Nanobody designs against the Zn-dependent peptidase ImmA

A tyrosine on a helix, offering both an aromatic face and a hydroxyl, marked this site on ImmA, an M78 family peptidase from Micrococcales. Around it lay aliphatic side chains and several arginines. All structures and binding effects described here were computed, and none was measured in the laboratory.

Target, possibly one domain of the protein: MHSKENPQPTRTLSLASTSLTLPRGRAYDPFEHADALGIPVYVRRLRTANGRYFREYGEILLSDRLRARDLRLTLSHELGHAELLHPDDRPKHEKQADQFAAQNLICPDELADLYGWCRDERRIVAELGVTTTLFRSFILSRAA

Starting nanobody: EVQLVESGGGLVQAGGSLRLSCVASGITLDIIAIAWYRQPPGNERDWVATIFGDETEYADSVKGRFTVSRDNAKNTLYLQMNSLEPEDTATYYCWDVILEIWGQGTLVTVSS

Folding the sequences together gives this model.
């Protein structure tokens, strides 16, 4: 019953943080991450999107309608496009950008601590300050 | 202390069915995410399925034959395995995706 064996399942290669010692989870700040990468971020009026990475100019635009949490989440996603040099927003690239964002926004240790006293998915998502989509992206990338 | 215990393994003929159980103890709330893995003799562990909330995903090799379900009242997850083939012979493990805790495994042998 009591297992001493703790081999980790094969993990998907990290799409987040390549060589930098960036904090994950609550301490992760995507604006500081963008600065470290030299990627300019502008808050502008955008009519049809929350954010957009412009590969030709090497910059990210965020909608001026976003509040703090959504700015953080959107920038984290657009940084995924920037780090992975995505030329477009096809579904594969959107999934990879979500995986990148989730791996930075969610710290496994913080999640495990939270899970020790809260097993309600909606509460966990709220406490982590992410969306259900990002949380599911994180979980599925760990298990497959 | 959270522990996972698998059961329900055994010897079954090809074409047969088995239901494996994964019982969680030391937990007072619903299980959020559990994955099933299997390790064929002499091979690495292979992912089989994940249940996350009300969603499930399956490896292509078991899709249509295996079903994961849960019974929150018993704090138990199930792996229903139908149309078993000799290639399904393995030790089956459940794994809590968040806590990264493995069960001890339960052996399934499928004979021709």
């Amino acid at each position: 019953m009591h297992s001493k064996e703790n081999p980790q399942p094969t993990r998907t290669l990290s799409l987040a943080s390549t060589s930098l010692t960036l904090p994950r989870g609550r301490a992760y700040d995507p604006f500081e991450h963008a600065d470290a990468l030299g990627i300019p971020v502008y808050v502008r009026r955008l009519r049809t999107a929350n954010g957009r990475y412009f590969r030709e100019y090497g910059e990210i635009l965020l909608s001026d309608r976003l509040r703090a949490r959504d700015l953080r989440l959107t920038l984290s996603h657009e940084l995924g496009h920037a780090e992975l040099l995505h030329p477009d927003d096809r579904p594969k690239h959107e999934k990879q950008a979500d995986q990148f964002a989730a791996q930075n926004l969610i710290c496994p240790d913080e999640l495990a601590d939270l899970y020790g006293w809260c097993r309600d998915e909606r509460r966990i998502v709220a406490e982590l300050g992410v969306t259900t989509t990002l949380f599911r992206s994180f979980i599925l990338s760990r298990a497959a | 202390e959270v522990q996972l215990v698998e059961s329900g393994g055994g010897l079954v003929q090809a074409g047969g069915s088995l239901r494996l159980s994964c019982v969680a103890s030391g937990i007072t709330l619903d299980i959020i995410a559990i994955a099933w893995y299997r390790q064929p003799p002499g091979n690495e562990r292979d992912w089989v399925a994940t249940i996350f909330g009300d969603e499930t995903e399956y490896a292509d090799s078991v899709k249509g034959r295996f079903t994961v379900s849960r019974d929150n009242a018993k704090n138990t997850l199930y792996l229903q395995m139908n149309s078993l083939e000799p290639e399904d012979t393995a030790t089956y493990y459940c794994w809590d995706v968040i806590l990264e805790i493995w069960g001890q495994g339960t052996l399934v042998t499928v004979s021709s």

Numbering runs sequentially along each chain, without an antibody scheme. Every candidate was made from the best binder so far, called the parent, and compared with it.

The first candidate was V97W in CDR3. The binder's V97 lay against target I139, R142 and A143, with a backbone hydrogen bond to R142. Seemingly, the variant's predicted affinity was far lower than the parent's. No reliable pose emerged, which suggested that an indole could not fit where the small valine had sat.

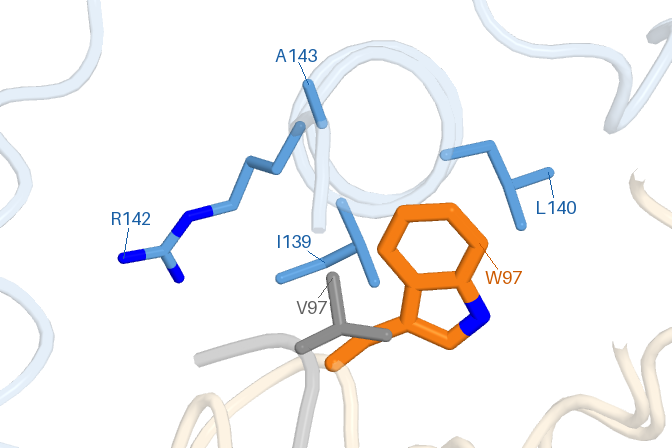
V97W near target I139, R142 and A143, with the old side chain gray, the new one orange and target residues blue. Dashes in these pictures mark polar contacts in a single prediction; the description keeps to bonds found in a majority of the models.

I32V shortened a CDR1 residue that packed against target Y115 and hydrogen-bonded to it through the backbone. Against the parent, the prediction read about equivalent. V32 held no lasting contact, and binder W47 lost its hydrogen bond to the target A143 backbone. The pose shifted, however, bringing binder I31 onto target R119 and binder A33 onto target I139, perhaps in compensation.

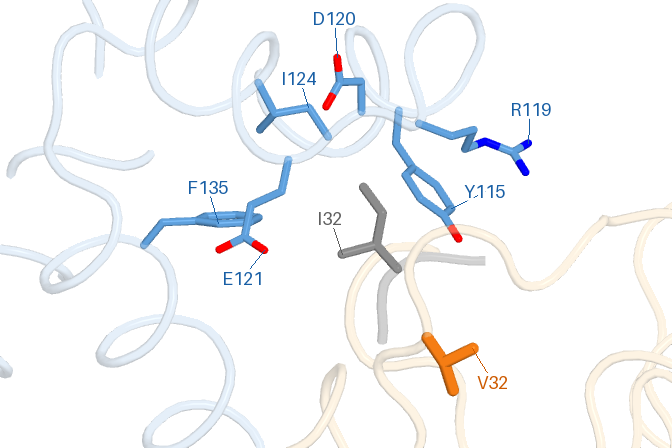
I32V beside target Y115, R119 and E121.

I32W put a large aromatic at that same contact with target Y115. The takeaway was that predicted binding held steady. W32 reached target E121 and F135 instead, while binder I27 left target R119, and binder W47 and W95 lost interactions with target A143. Gains and losses may have cancelled, and the parent was kept.

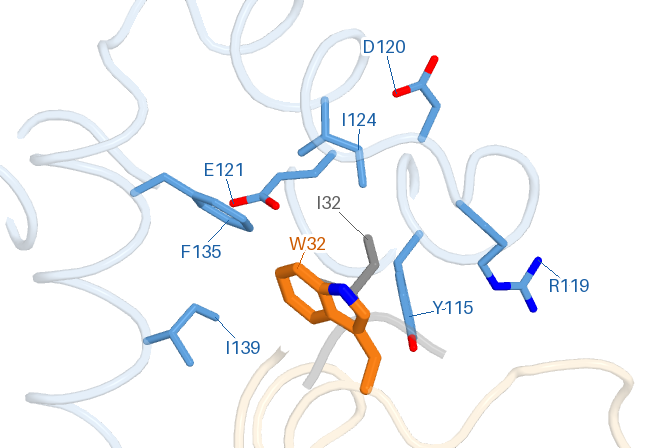
I32W with target Y115, E121 and F135.

L29H/I98W changed two loops. In CDR1, L29 rested on target R119, and in CDR3, I98 sat among target L111, Y115 and I139. The pair appeared to have far lower modelled affinity than the parent. The complex could not be placed with confidence, and neither change could yet be blamed separately.

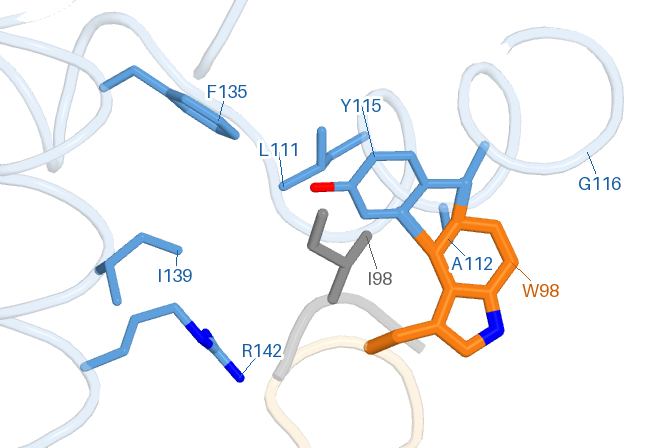
I98W from the L29H/I98W candidate, among target L111, Y115 and I139.

F52A/I98W combined the same replacement of I98 with removal of a CDR2 ring that touched target F135, R136 and I139. The computed comparison with the parent came out far worse. Again there was no trustworthy pose. Suspicion fell on the shared tryptophan, although losing the ring could also have mattered.

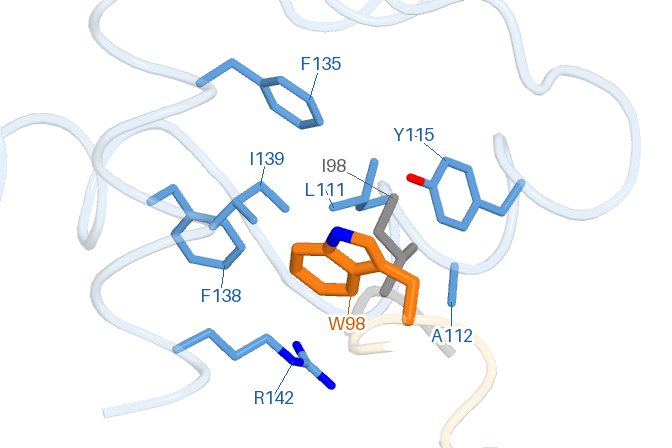
I98W from the F52A/I98W candidate, with target L111, Y115 and I139.

L29A trimmed the CDR1 leucine that lay on target R119. Here predicted binding improved, and the candidate became the parent. A29 made no persistent contact. Binder I31 took over the packing and backbone hydrogen bond to target Y115 from I32 and also met target E121, while the W47 bond to target A143 disappeared. The smaller residue may have let the loop settle more comfortably.

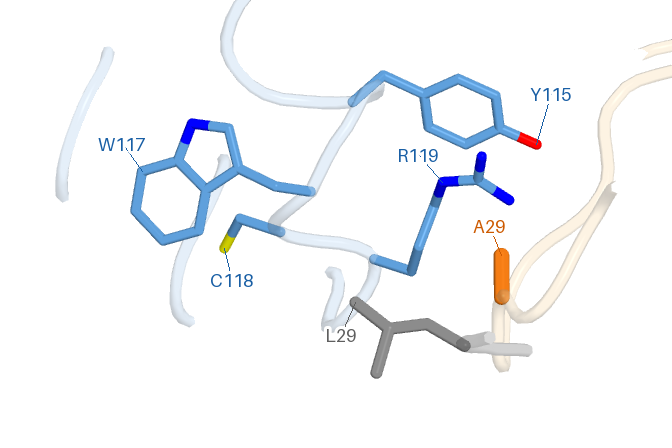
L29A near target Y115 and R119.

I98W was then made alone, replacing the isoleucine between target L111, Y115 and I139. Its predicted affinity was far below the new parent's, and no dependable pose was found. The tryptophan was thus sufficient to disrupt the modelled complex, probably by overfilling this hydrophobic recess.

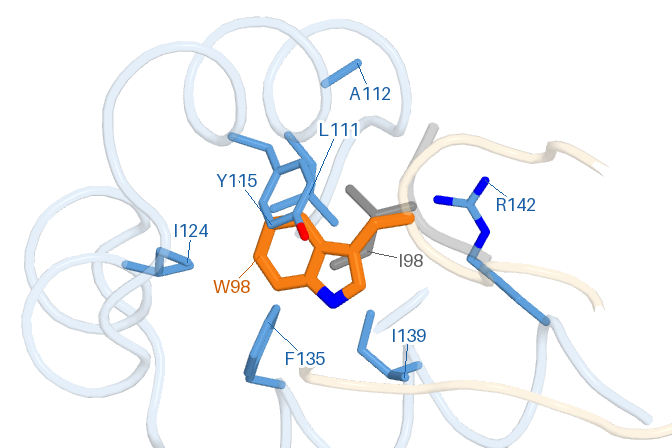
I98W with target L111, A112, Y115 and I139.

I32V/I98L made two conservative changes. Binder I32 now only grazed target Y115, while I98 still contacted target L111, Y115 and I139. Relative to the parent, the prediction was far worse. The pose moved, V32 had no stable partner, and L98 kept Y115 and I139 but missed L111. Binder I31 stopped packing on Y115, and binder V97 lost its bond to target R142. Since I32V had been neutral in the starting design, leucine's different branching was the likelier cause, though it was not isolated.

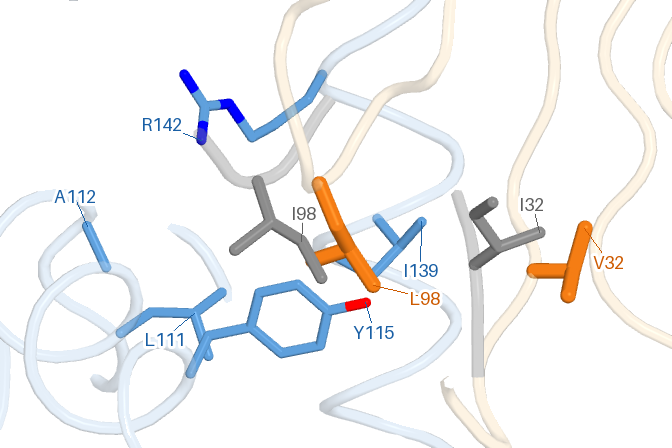
I98L from the I32V/I98L candidate, with target L111, Y115 and I139.

E55W replaced a CDR2 glutamate that formed a salt bridge with target R136. The upshot was that computed binding deteriorated. W55 packed on target R136 and L140, and binder I32 resumed contact with target Y115 in place of I31. The added packing apparently could not repay the loss of a polar partner for the arginine.

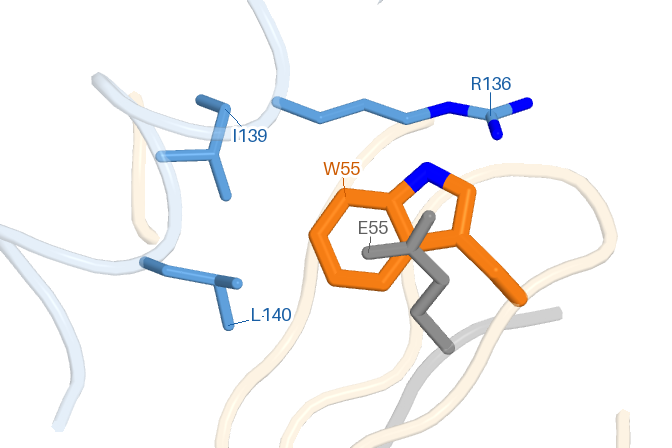
E55W beside target R136 and L140.

E55T put a small hydroxyl-bearing residue in place of that salt bridge to target R136. The variant's expected affinity was about the same as the parent's. T55 hydrogen-bonded to R136, and CDR1 rearranged as it had with E55W. A neutral polar partner therefore seemed adequate, but the glutamate was retained.

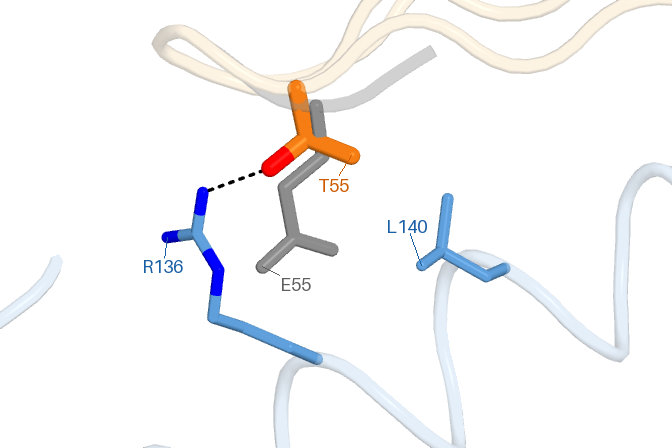
E55T beside target R136 and L140.

I31L/I32L altered adjacent CDR1 residues. I31 had a backbone hydrogen bond to target Y115 and touched target Y115, R119, E121 and F135, whereas I32 merely brushed Y115. The modelled result was equivalent to the parent, which stayed. L31 lost its contacts, L32 took up the packing and bond to Y115, and binder F52 reached target E121. Either loop position seemed able to serve the tyrosine.

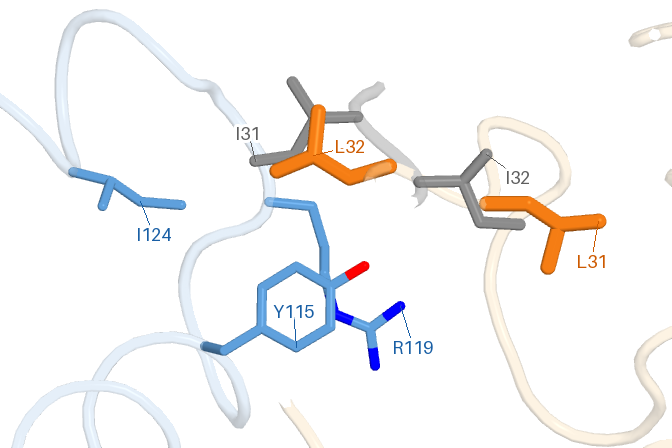
I31L/I32L near target Y115, R119 and I124, with the old binder superimposed on the new pose.

E57N removed a CDR2 charge that paired with target K95, in a side chain that also lay on target L140. The takeaway was an improvement in predicted binding, so E57N joined L29A in the parent. N57 only skimmed L140. Binder W47 regained its hydrogen bond to the target A143 backbone, and I32 again replaced I31 on target Y115. The restored bond may have helped, but the contacts did not clearly explain why giving up a salt bridge paid.

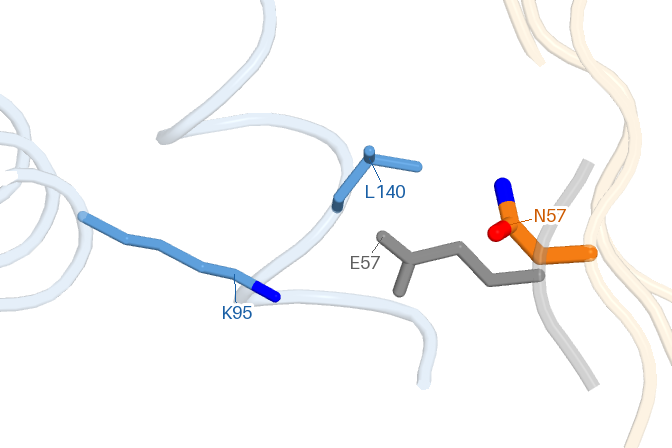
E57N with target K95 and L140.

D96M changed a CDR3 aspartate that was scarcely in contact with target Y115. Its computed affinity seemed unchanged from the parent's, and it was not kept. M96 found no steady partner. In CDR1, I27 moved from target R119 to Y115, T28 hydrogen-bonded to R119, and D30 replaced I32 in the backbone bond to Y115. Binder V97 also stopped packing on target R142. These exchanges apparently balanced out.

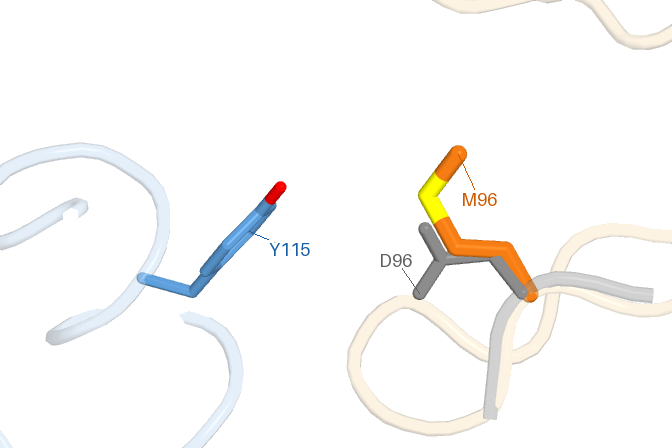
D96M near target Y115.

E55V/I98Y replaced both the binder's salt bridge to target R136 and its isoleucine among target L111, Y115 and I139. Set against the parent, the prediction was far worse, with no credible pose. Another large ring at position 98 plausibly crowded the recess, but valine also could not hydrogen-bond to R136 through its side chain, and the effects were not separated.

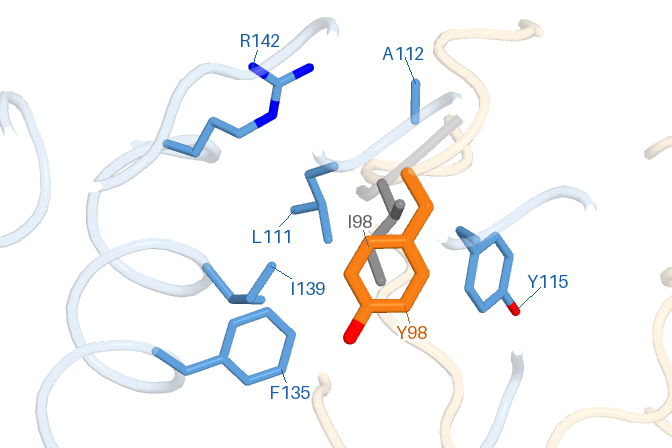
I98Y from the E55V/I98Y candidate, among target L111, Y115 and I139.

I98V/E100V shortened that same isoleucine and removed a CDR3 glutamate that packed against target R142 and formed a salt bridge with it. Here predicted binding deteriorated sharply. V98 kept target L111 and Y115 but no longer reached I139, and V100 hardly met R142, although binder F52 gained target L140. An underfilled recess, the lost charge pair or both could have been responsible.

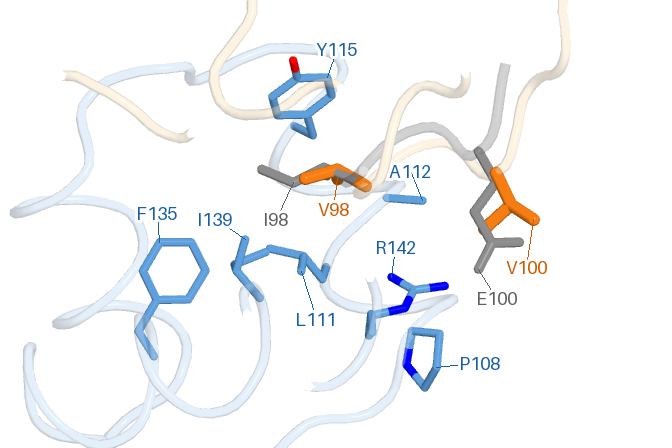
I98V/E100V with target L111, Y115, I139 and R142.

E55Y exchanged the glutamate paired with target R136 for a tyrosine. The variant's modelled affinity was lower than the parent's. Y55 lay on target L140 and did not engage R136. Binder F52 also reached L140, while binder I27 left target R119. As with tryptophan, extra hydrophobic contact seemed a poor trade for the polar interaction.

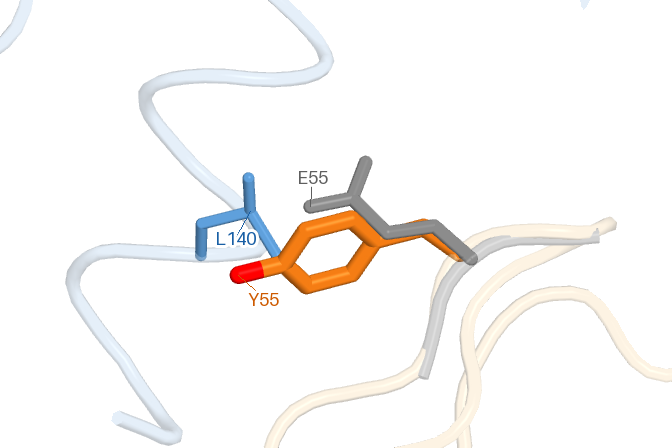
E55Y near target L140, with the old binder superimposed on the new pose.

I31P/F52V changed CDR1 and CDR2. Binder I31 was by now only lightly touching target Y115, while F52 spread across target E121, F135, R136 and I139. The computed comparison came out better than the parent, and both changes were carried forward. P31 remained marginal, and V52 kept R136 and I139. Binder I27 and A29 swapped packing on target R119 for backbone hydrogen bonds to it, and binder T50 reached target L140. Proline may have steadied CDR1, or valine may have let CDR2 sit closer, but neither was tested alone.

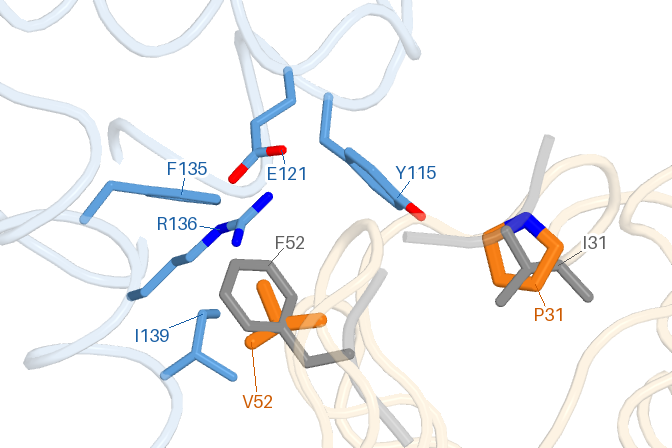
F52V from the I31P/F52V candidate, with target F135, R136 and I139.

L99A cut back a CDR3 leucine resting on target Y115. The upshot was that expected binding held steady, and the parent stayed. A99 still touched Y115, and binder D96 gained packing and a hydrogen bond there. The leucine's extra length appeared dispensable.

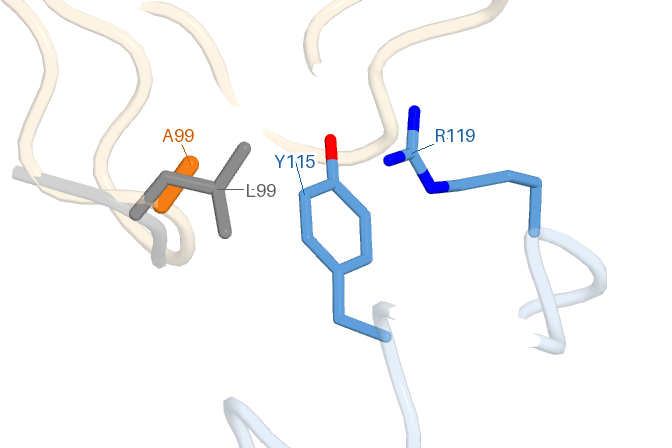
L99A near target Y115 and R119.

The best design carried L29A/I31P/F52V/E57N. It had a confidently modelled interface and was predicted to bind far better than the starting nanobody.

Final nanobody: EVQLVESGGGLVQAGGSLRLSCVASGITADPIAIAWYRQPPGNERDWVATIVGDETNYADSVKGRFTVSRDNAKNTLYLQMNSLEPEDTATYYCWDVILEIWGQGTLVTVSS

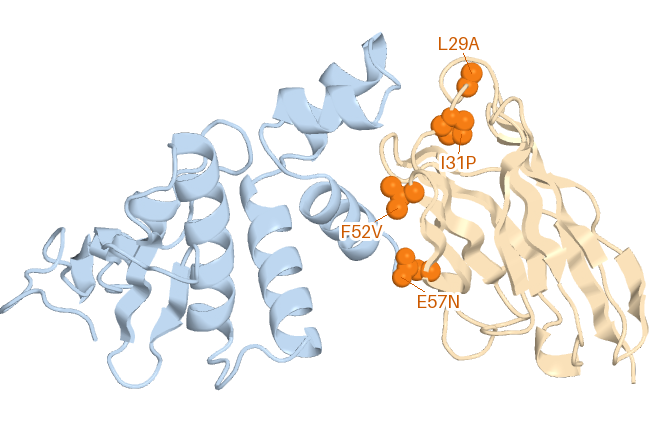
The whole final complex, with the target pale blue, the binder pale orange and side chains that differ from the start as orange spheres.

The predictions favored a closely fitted aliphatic center, with binder I98 among target L111, Y115 and I139, and compact V97 against target I139, R142 and A143. Tryptophan at either position was highly unfavorable, as was every candidate that replaced I98, although leucine, valine and tyrosine were tried only alongside other changes. Binder W47, T50 and W95 gathered around target A143.

The target's arginines were best met with polar groups. R136 suited glutamate or threonine at binder position 55, where large aromatics were best avoided, and it also paired with binder D54 in the final model. R142 paired with binder E100, whose contribution was never isolated, and R119 bonded to the CDR1 backbone. Target Y115 took packing and a backbone hydrogen bond from CDR1, whose positions 31 and 32 tolerated several side chains, and binder positions 96 and 99 were also forgiving. Around the preserved center, the predictions favored modest residues over added bulk: alanine at 29, neutral asparagine at 57, and proline at 31 together with valine at 52.